The target is a MoaD/ThiS family protein from Chloroflexota, or possibly one domain of it. The site combines a strand edge, neighbouring loops and a partly hydrophobic helical surface, and the binder is a nanobody.

Target sequence: MRPKVKFILAGLLSKYAQGRREVEIEGGLTVERALEVLGIPSPMVGIVLVNGVQVTKDYFLQGDEVVKLVPLIGGG

Starting nanobody: QVQLQESGGGLVQPGGSLRLSCAASGSISSKNTMGWYRQTPGNQRELVATIYSDGGTYYADSLKGRFTISRENAENTVYLQMNSLKPEDTAIYYCKYSEIDSSGTLSPYWGQGTQVTVSS

Computed backbone of the complex, before any changes:
């Protein structure tokens, strides 16, 4: 079993995770694949912060990271 | 443990319609998320539609207006009504089920897939 990744869901993104602000999944996947696992539509996510550093959705999560997802608000 | 059974796929002419069904069985949470994804050879699986535990839905932008996701909560079944089908919709369609346990961990479950082929 791989270490888990903790996702912090800012703003409206919590609605995709049953209202939870934090959710964990098994590591060993890119951010983009993690969004699929979480059921969070990728276009709704504007900024991804891994351990406080902005990354692209191609970033590979090994496990034990803290990932903050910031919604794409206002159109762009 | 959750088990998913898709049905309703098949061969259809362009402009036609299909209704996919996915029944979830086993240890089903009262709060779960179900959805449909599709995959063509050589490409990554893509989201089609999701229905969340609060009844909200999300559709991929390119499919909006042609496909409708719905669910029958009493039977733990999700449906995908697919209208105005195009050859580009040809793919294996996968049902997805997910729930978040008491520790905050989300676990996804995937069906085996059902083939949809749109061809004259």
């Amino acid at each position: 079993m791989r270490p888990k990744v903790k996702f912090i869901l800012a703003g409206l993104l919590s609605k995709y995770a049953q209202g939870r602000r934090e959710v964990e999944i098994e590591g060993g996947l890119t951010v983009e694949r993690a969004l699929e696992v979480l059921g969070i539509p990728s276009p709704m996510v504007g900024i991804v912060l891994v351990n406080g550093v902005q990354v692209t959705k191609d970033y590979f999560l090994q496990g034990d990271e803290v990932v903050k997802l910031v919604p794409l608000i206002g159109g762009g | 443990q959750v088990q998913l059974q898709e049905s309703g796929g098949g061969l259809v002419q362009p402009g036609g319609s299909l209704r996919l069904s996915c029944a979830a069985s086993g240890s089903i949470s009262s709060k779960n998320t179900m959805g449909w994804y599709r995959q063509t050879p050589g490409n990554q699986r893509e989201l089609v539609a999701t229905i969340y535990s609060d009844g909200g839905t999300y559709y991929a932008d390119s499919l909006k207006g042609r496909f409708t996701i719905s669910r029958e909560n009493a039977e733990n079944t999700v449906y995908l009504q697919m209208n105005s089908l195009k050859p580009e919709d040809t793919a294996i369609y996968y049902c997805k089920y997910s729930e978040i346990d008491s520790s905050g961990t989300l676990s996804p479950y995937w069906g085996q897939g059902t083939q949809v082929t749109v061809s004259s």

All structures and outcomes here are computed predictions, with no experimental measurement behind them. Numbering is sequential along each chain and follows no antibody scheme.

At the start, the nanobody's CDR3 pairs its backbone with target Glu24 and covers a hydrophobic patch of target Val23, Ile25, Val37 and Leu38. CDR2 lies against target Tyr16, Pro41 and Met44, while framework residues surround target Glu36. Each mutant is made from, and compared with, the best design so far, called the incumbent.

Problem: What do Y58F, I100F, T105D and L106E do together?

Solution: The mutant ranks far lower and has no reliable pose. Binder Leu106 normally sits on the hydrophobic patch, where burying a charged glutamate is probably costly, though the other substitutions may contribute.

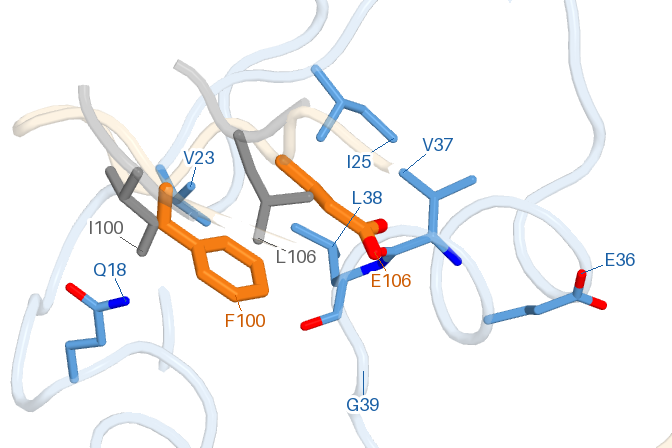
I100F and L106E overlaid on the incumbent's pose near target Gln18, Val23 and Val37, with old side chains gray, new ones orange and target residues blue. Dashes in these pictures mark polar contacts in a single prediction; the text follows the consensus of the predictions, so the two can differ.

Problem: How does K96I with T105S fare?

Solution: It is a much poorer predicted binder, and its placement is uncertain. Isoleucine cannot replace the hydrogen bonds from CDR3 Lys96 to the backbone of target Glu36 and Val37, a plausible cause.

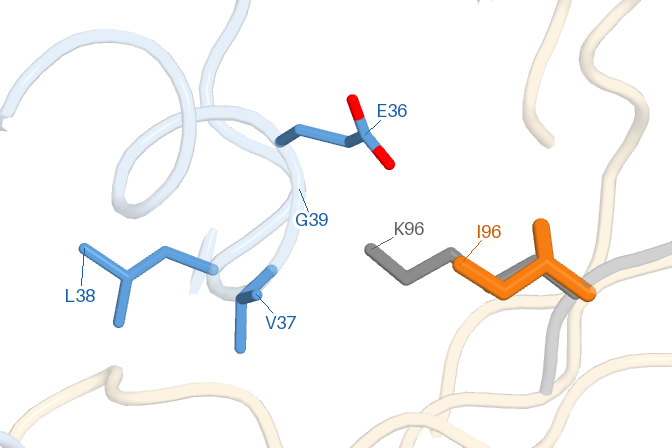
K96I overlaid on the incumbent's pose beside target Glu36 and Val37.

Problem: What follows from Y58F, G104L and L106V?

Solution: The ranking drops steeply. Binder Phe58 keeps the tyrosine's contacts, and Leu104 adds one with target Arg20, but Val106 loses touch with target Ile25 and Val37. Poorer coverage of the patch in this particular combination may be responsible.

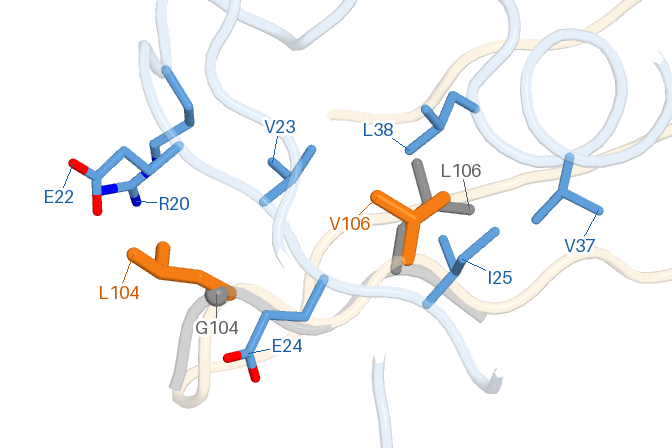
L106V and G104L with target Arg20, Val23, Glu24 and Leu38.

Problem: Where do Y58L, T105K and P108E leave the design?

Solution: It ranks far lower, without a dependable pose. The new lysine may repel target Lys4, while glutamate replaces a proline resting on the nonpolar target Val37. CDR2 also loses an aromatic ring.

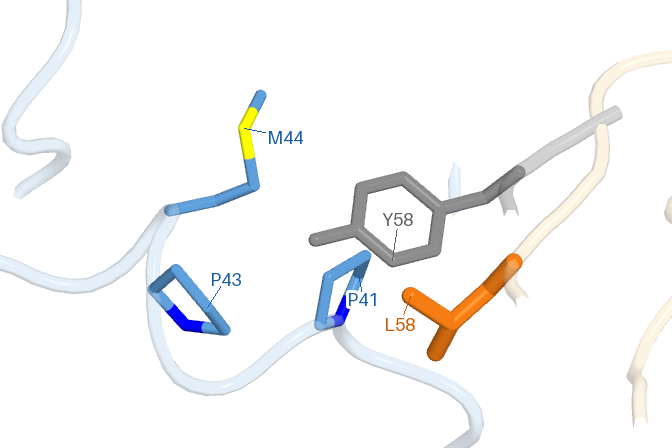
Y58L near target Pro41 and Met44.

Problem: What is the effect of K31Y, L106F and P108W?

Solution: By the model, binding is much less likely, and no clear pose emerges. The large rings at binder positions 106 and 108 may crowd the area around target Val37.

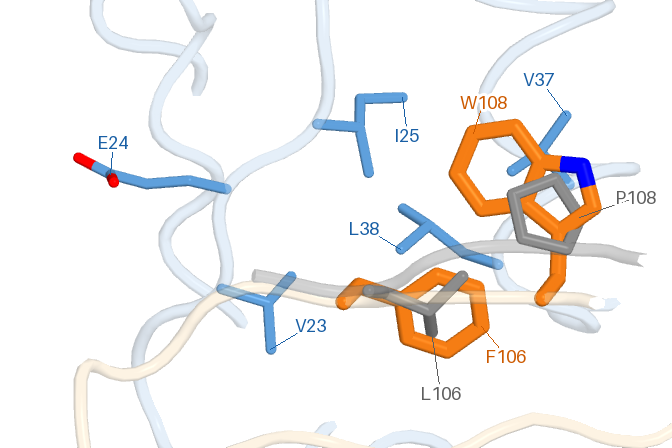
L106F and P108W near target Val23, Ile25 and Val37.

Problem: How does T105D with L106Y compare?

Solution: This mutant ranks far lower and cannot be placed reliably. Aspartate could in principle pair with target Lys4, but a bulky, polar-tipped tyrosine may fit the hydrophobic patch badly. Their effects are not separated.

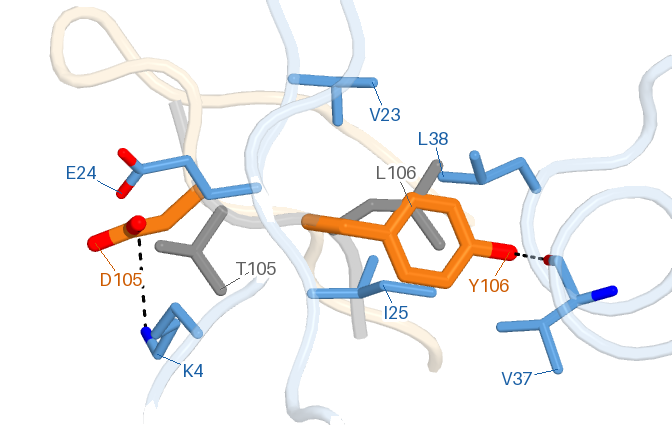
L106Y and T105D with target Lys4, Val23 and Ile25.

Problem: What happens with T57R and T105I?

Solution: The mutant ranks higher and becomes the incumbent. Binder Ile105 gives up threonine's hydrogen bond to target Lys4 but still lies against it, perhaps suiting the lysine's hydrocarbon stem. Arg57 in CDR2 makes no lasting target contact, although it may share the credit.

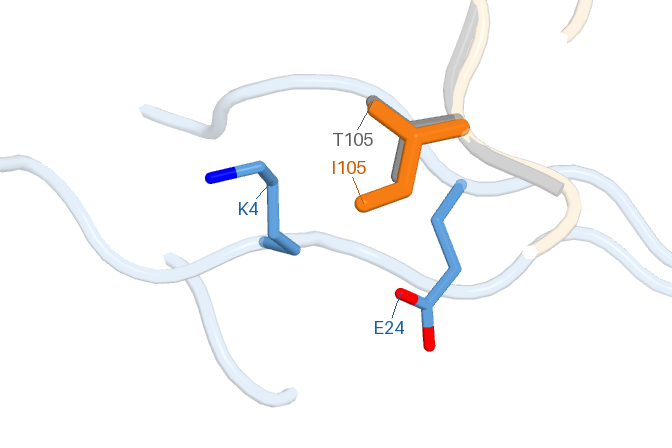
T105I beside target Lys4 and Glu24.

Problem: What comes of K31T, Y58W, D101W and S102W?

Solution: The result is a far poorer predicted binder with no trustworthy pose. Tryptophans may be too bulky beside target Pro41 and Arg20, but no contacts are available to settle this.

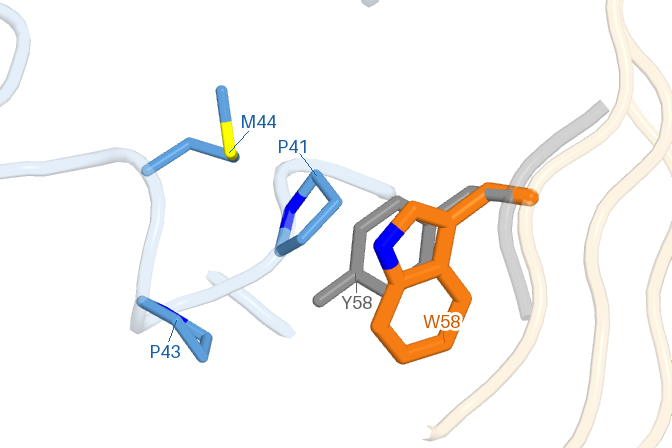
Y58W overlaid on the incumbent's pose near target Pro41 and Met44.

Problem: How do I100L, I105G and L106A affect the ranking?

Solution: It falls sharply, and the pose becomes uncertain. Glycine and alanine remove CDR3 surface that meets target Lys4 and the hydrophobic patch, while leucine reshapes the side chain beside target Ala17. Lost packing is a likely explanation.

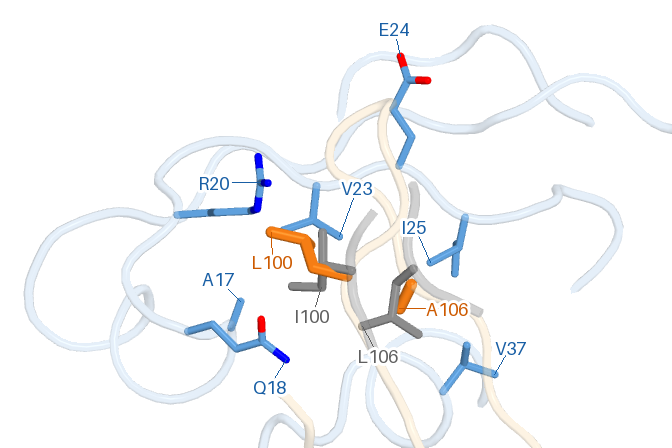
L106A and I100L overlaid on the incumbent's pose near target Ala17, Arg20, Val23 and Ile25.

Problem: What do I28V, S102N and P108A bring?

Solution: They give a better predicted binder, and all are carried forward. Binder position 28 stays off the interface, position 102 still only grazes target Arg20, and Ala108 touches target Val37 less than proline does. These contacts do not explain the gain.

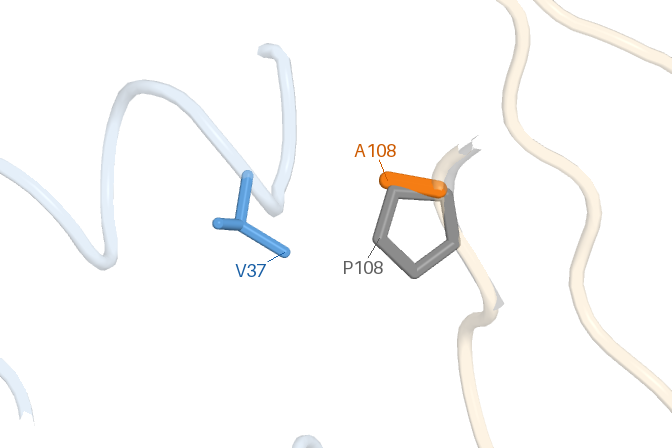
P108A beside target Val37.

Problem: How does S53A fare with the reversal N102S?

Solution: The pair ranks far lower. Ala53 in CDR2 settles against target Gln18, and binder Ser102, like the asparagine, only brushes target Arg20. Framework Arg45 comes near target Arg33, a possible repulsion, but these small changes do not clearly account for so large a drop.

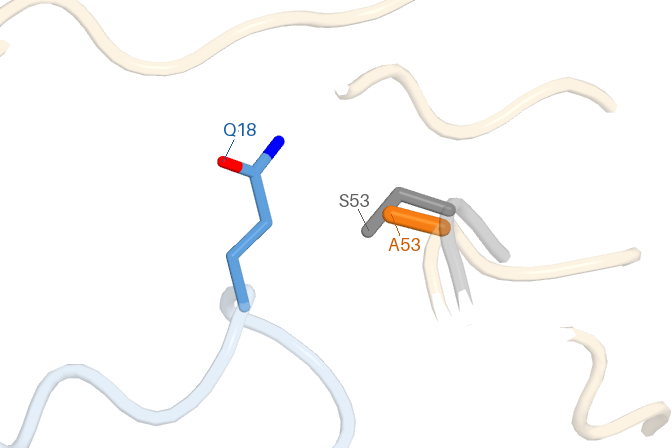
S53A beside target Gln18.

Problem: What results from K31Q, Y58F, N102E and L106K?

Solution: The model finds this mutant much less likely to bind and gives it no firm pose. As with glutamate earlier, a charge at binder position 106 probably suits the hydrophobic patch poorly, though it is not tested alone.

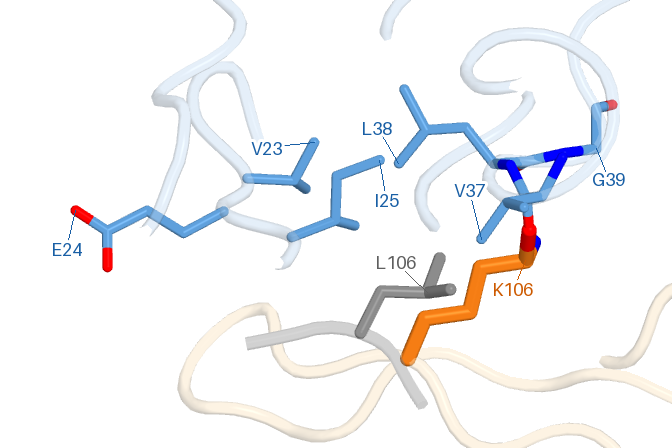
L106K near target Val23, Ile25, Val37 and Leu38.

Problem: Where do K31I, T33D, S53A and L106V rank?

Solution: They rank higher, making this the incumbent. Binder Val106 now reaches the whole patch and keeps the backbone bond to target Glu24, while binder Ala108 rests on target Val37. In CDR1, Ile31 loses the backbone bond to target Gln18, and Asp33 skims target Leu38 and Gly39. Binder Ala53 only grazes target Gln18.

L106V, S53A and the closeness of binder Arg45 to target Arg33, which recurs here, have each appeared in a much poorer mutant. None is therefore ruled out in itself, and context seems to matter.

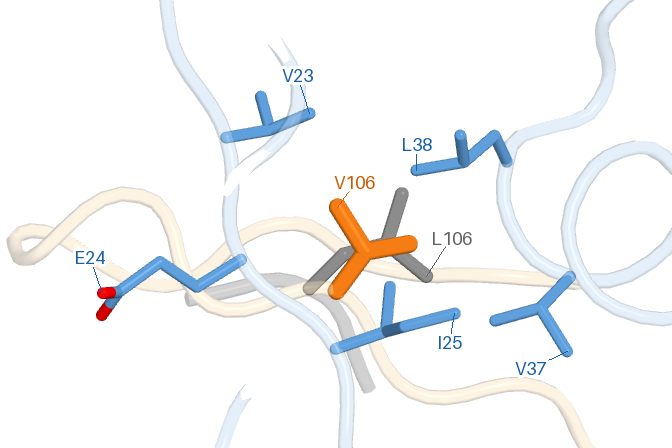
L106V with target Val23, Glu24, Ile25, Val37 and Leu38.

Problem: What does Y58F with K96Y do?

Solution: Predicted binding is far poorer, and the pose is unresolved. Binder Lys96 donates a hydrogen bond to the backbone of target Glu36, which a rigid ring may be unable to reproduce. This agrees with the K96I mutant, although Y58F also appears only in losing mutants.

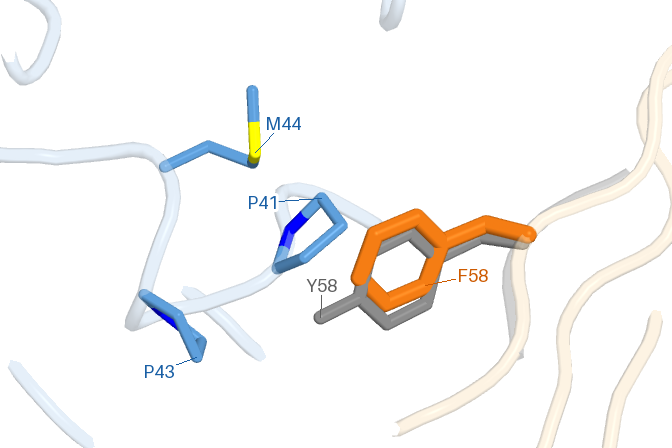
Y58F overlaid on the incumbent's pose near target Pro41 and Met44.

Problem: How do D33E and Y52F compare with the incumbent?

Solution: The mutant ranks lower. Binder Phe52 still lies against target Tyr16 but lacks the hydroxyl that bonds to the backbone of target Gly39. That loss is a likely cause, and binder Glu33 offers only glancing contacts in return.

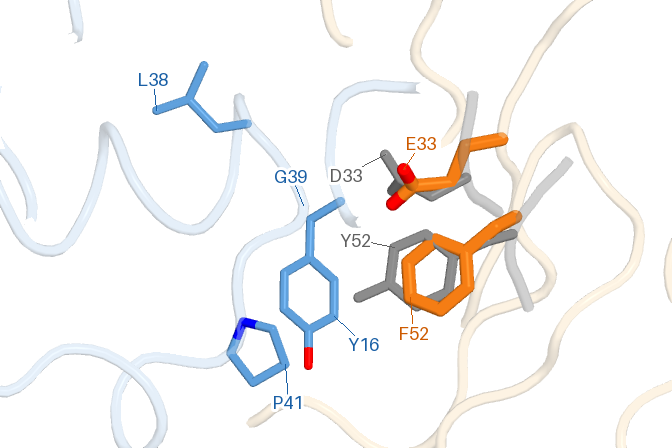
Y52F and D33E with target Tyr16, Leu38 and Gly39.

Problem: What happens with D101L and A108M?

Solution: The design ranks far lower. Binder Leu101 keeps the backbone bond to target Arg20, Met108 reaches target Glu36 as well as Val37, and binder Ser98 gains a bond to that valine's backbone. The added contacts do not explain the fall; losing a negative charge near target Arg20 might.

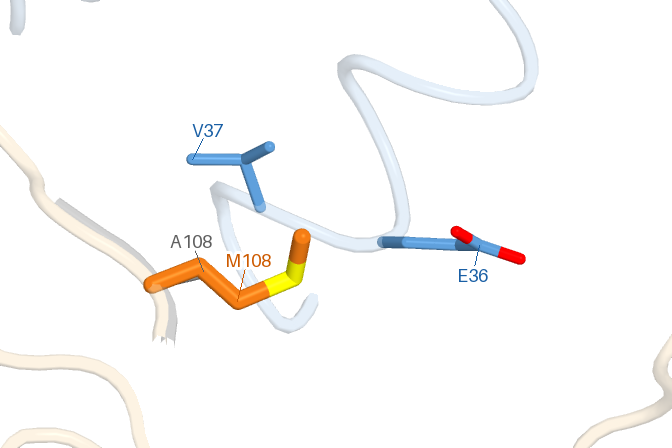
A108M beside target Glu36 and Val37.

The best design overall carries I28V, K31I, T33D, S53A, T57R, S102N, T105I, L106V and P108A, and it ranks far higher than the start.

Final sequence: QVQLQESGGGLVQPGGSLRLSCAASGSVSSINDMGWYRQTPGNQRELVATIYADGGRYYADSLKGRFTISRENAENTVYLQMNSLKPEDTAIYYCKYSEIDNSGIVSAYWGQGTQVTVSS

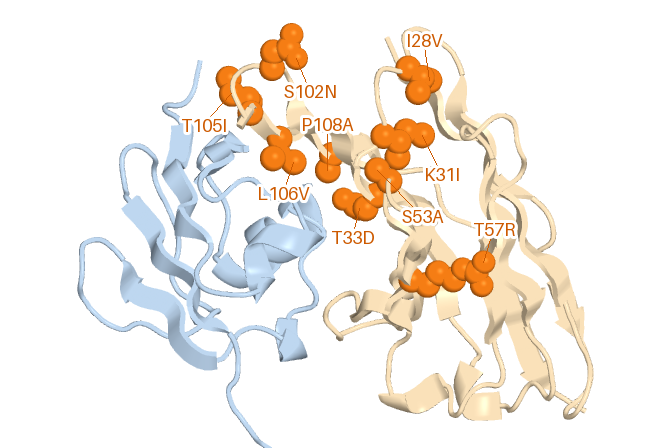
The final complex, with the target pale blue, the binder pale orange and side chains that differ from the start as orange spheres.

The predictions favor a CDR3 that pairs its backbone with target Glu24 through positions 104 and 106 and puts valine or leucine at 106 on the hydrophobic patch. Around this core, they favor Ile100 against target Ala17 and Arg20, Asp101 beside that arginine, Ile105 along target Lys4, and a compact residue at 108 over target Val37. They also retain hydrogen bonds to the target backbone from binder Lys96 and Tyr52, the binder's Tyr58 ring on target Pro41 and Met44, and framework Tyr37, Arg45 and Trp110 around target Glu36.

They disfavor charged, aromatic or very small side chains at binder position 106, large or charged ones at 108, and replacement of Lys96, Tyr52 or Tyr58. Because every mutant combines substitutions, these preferences are inferred from patterns across combinations.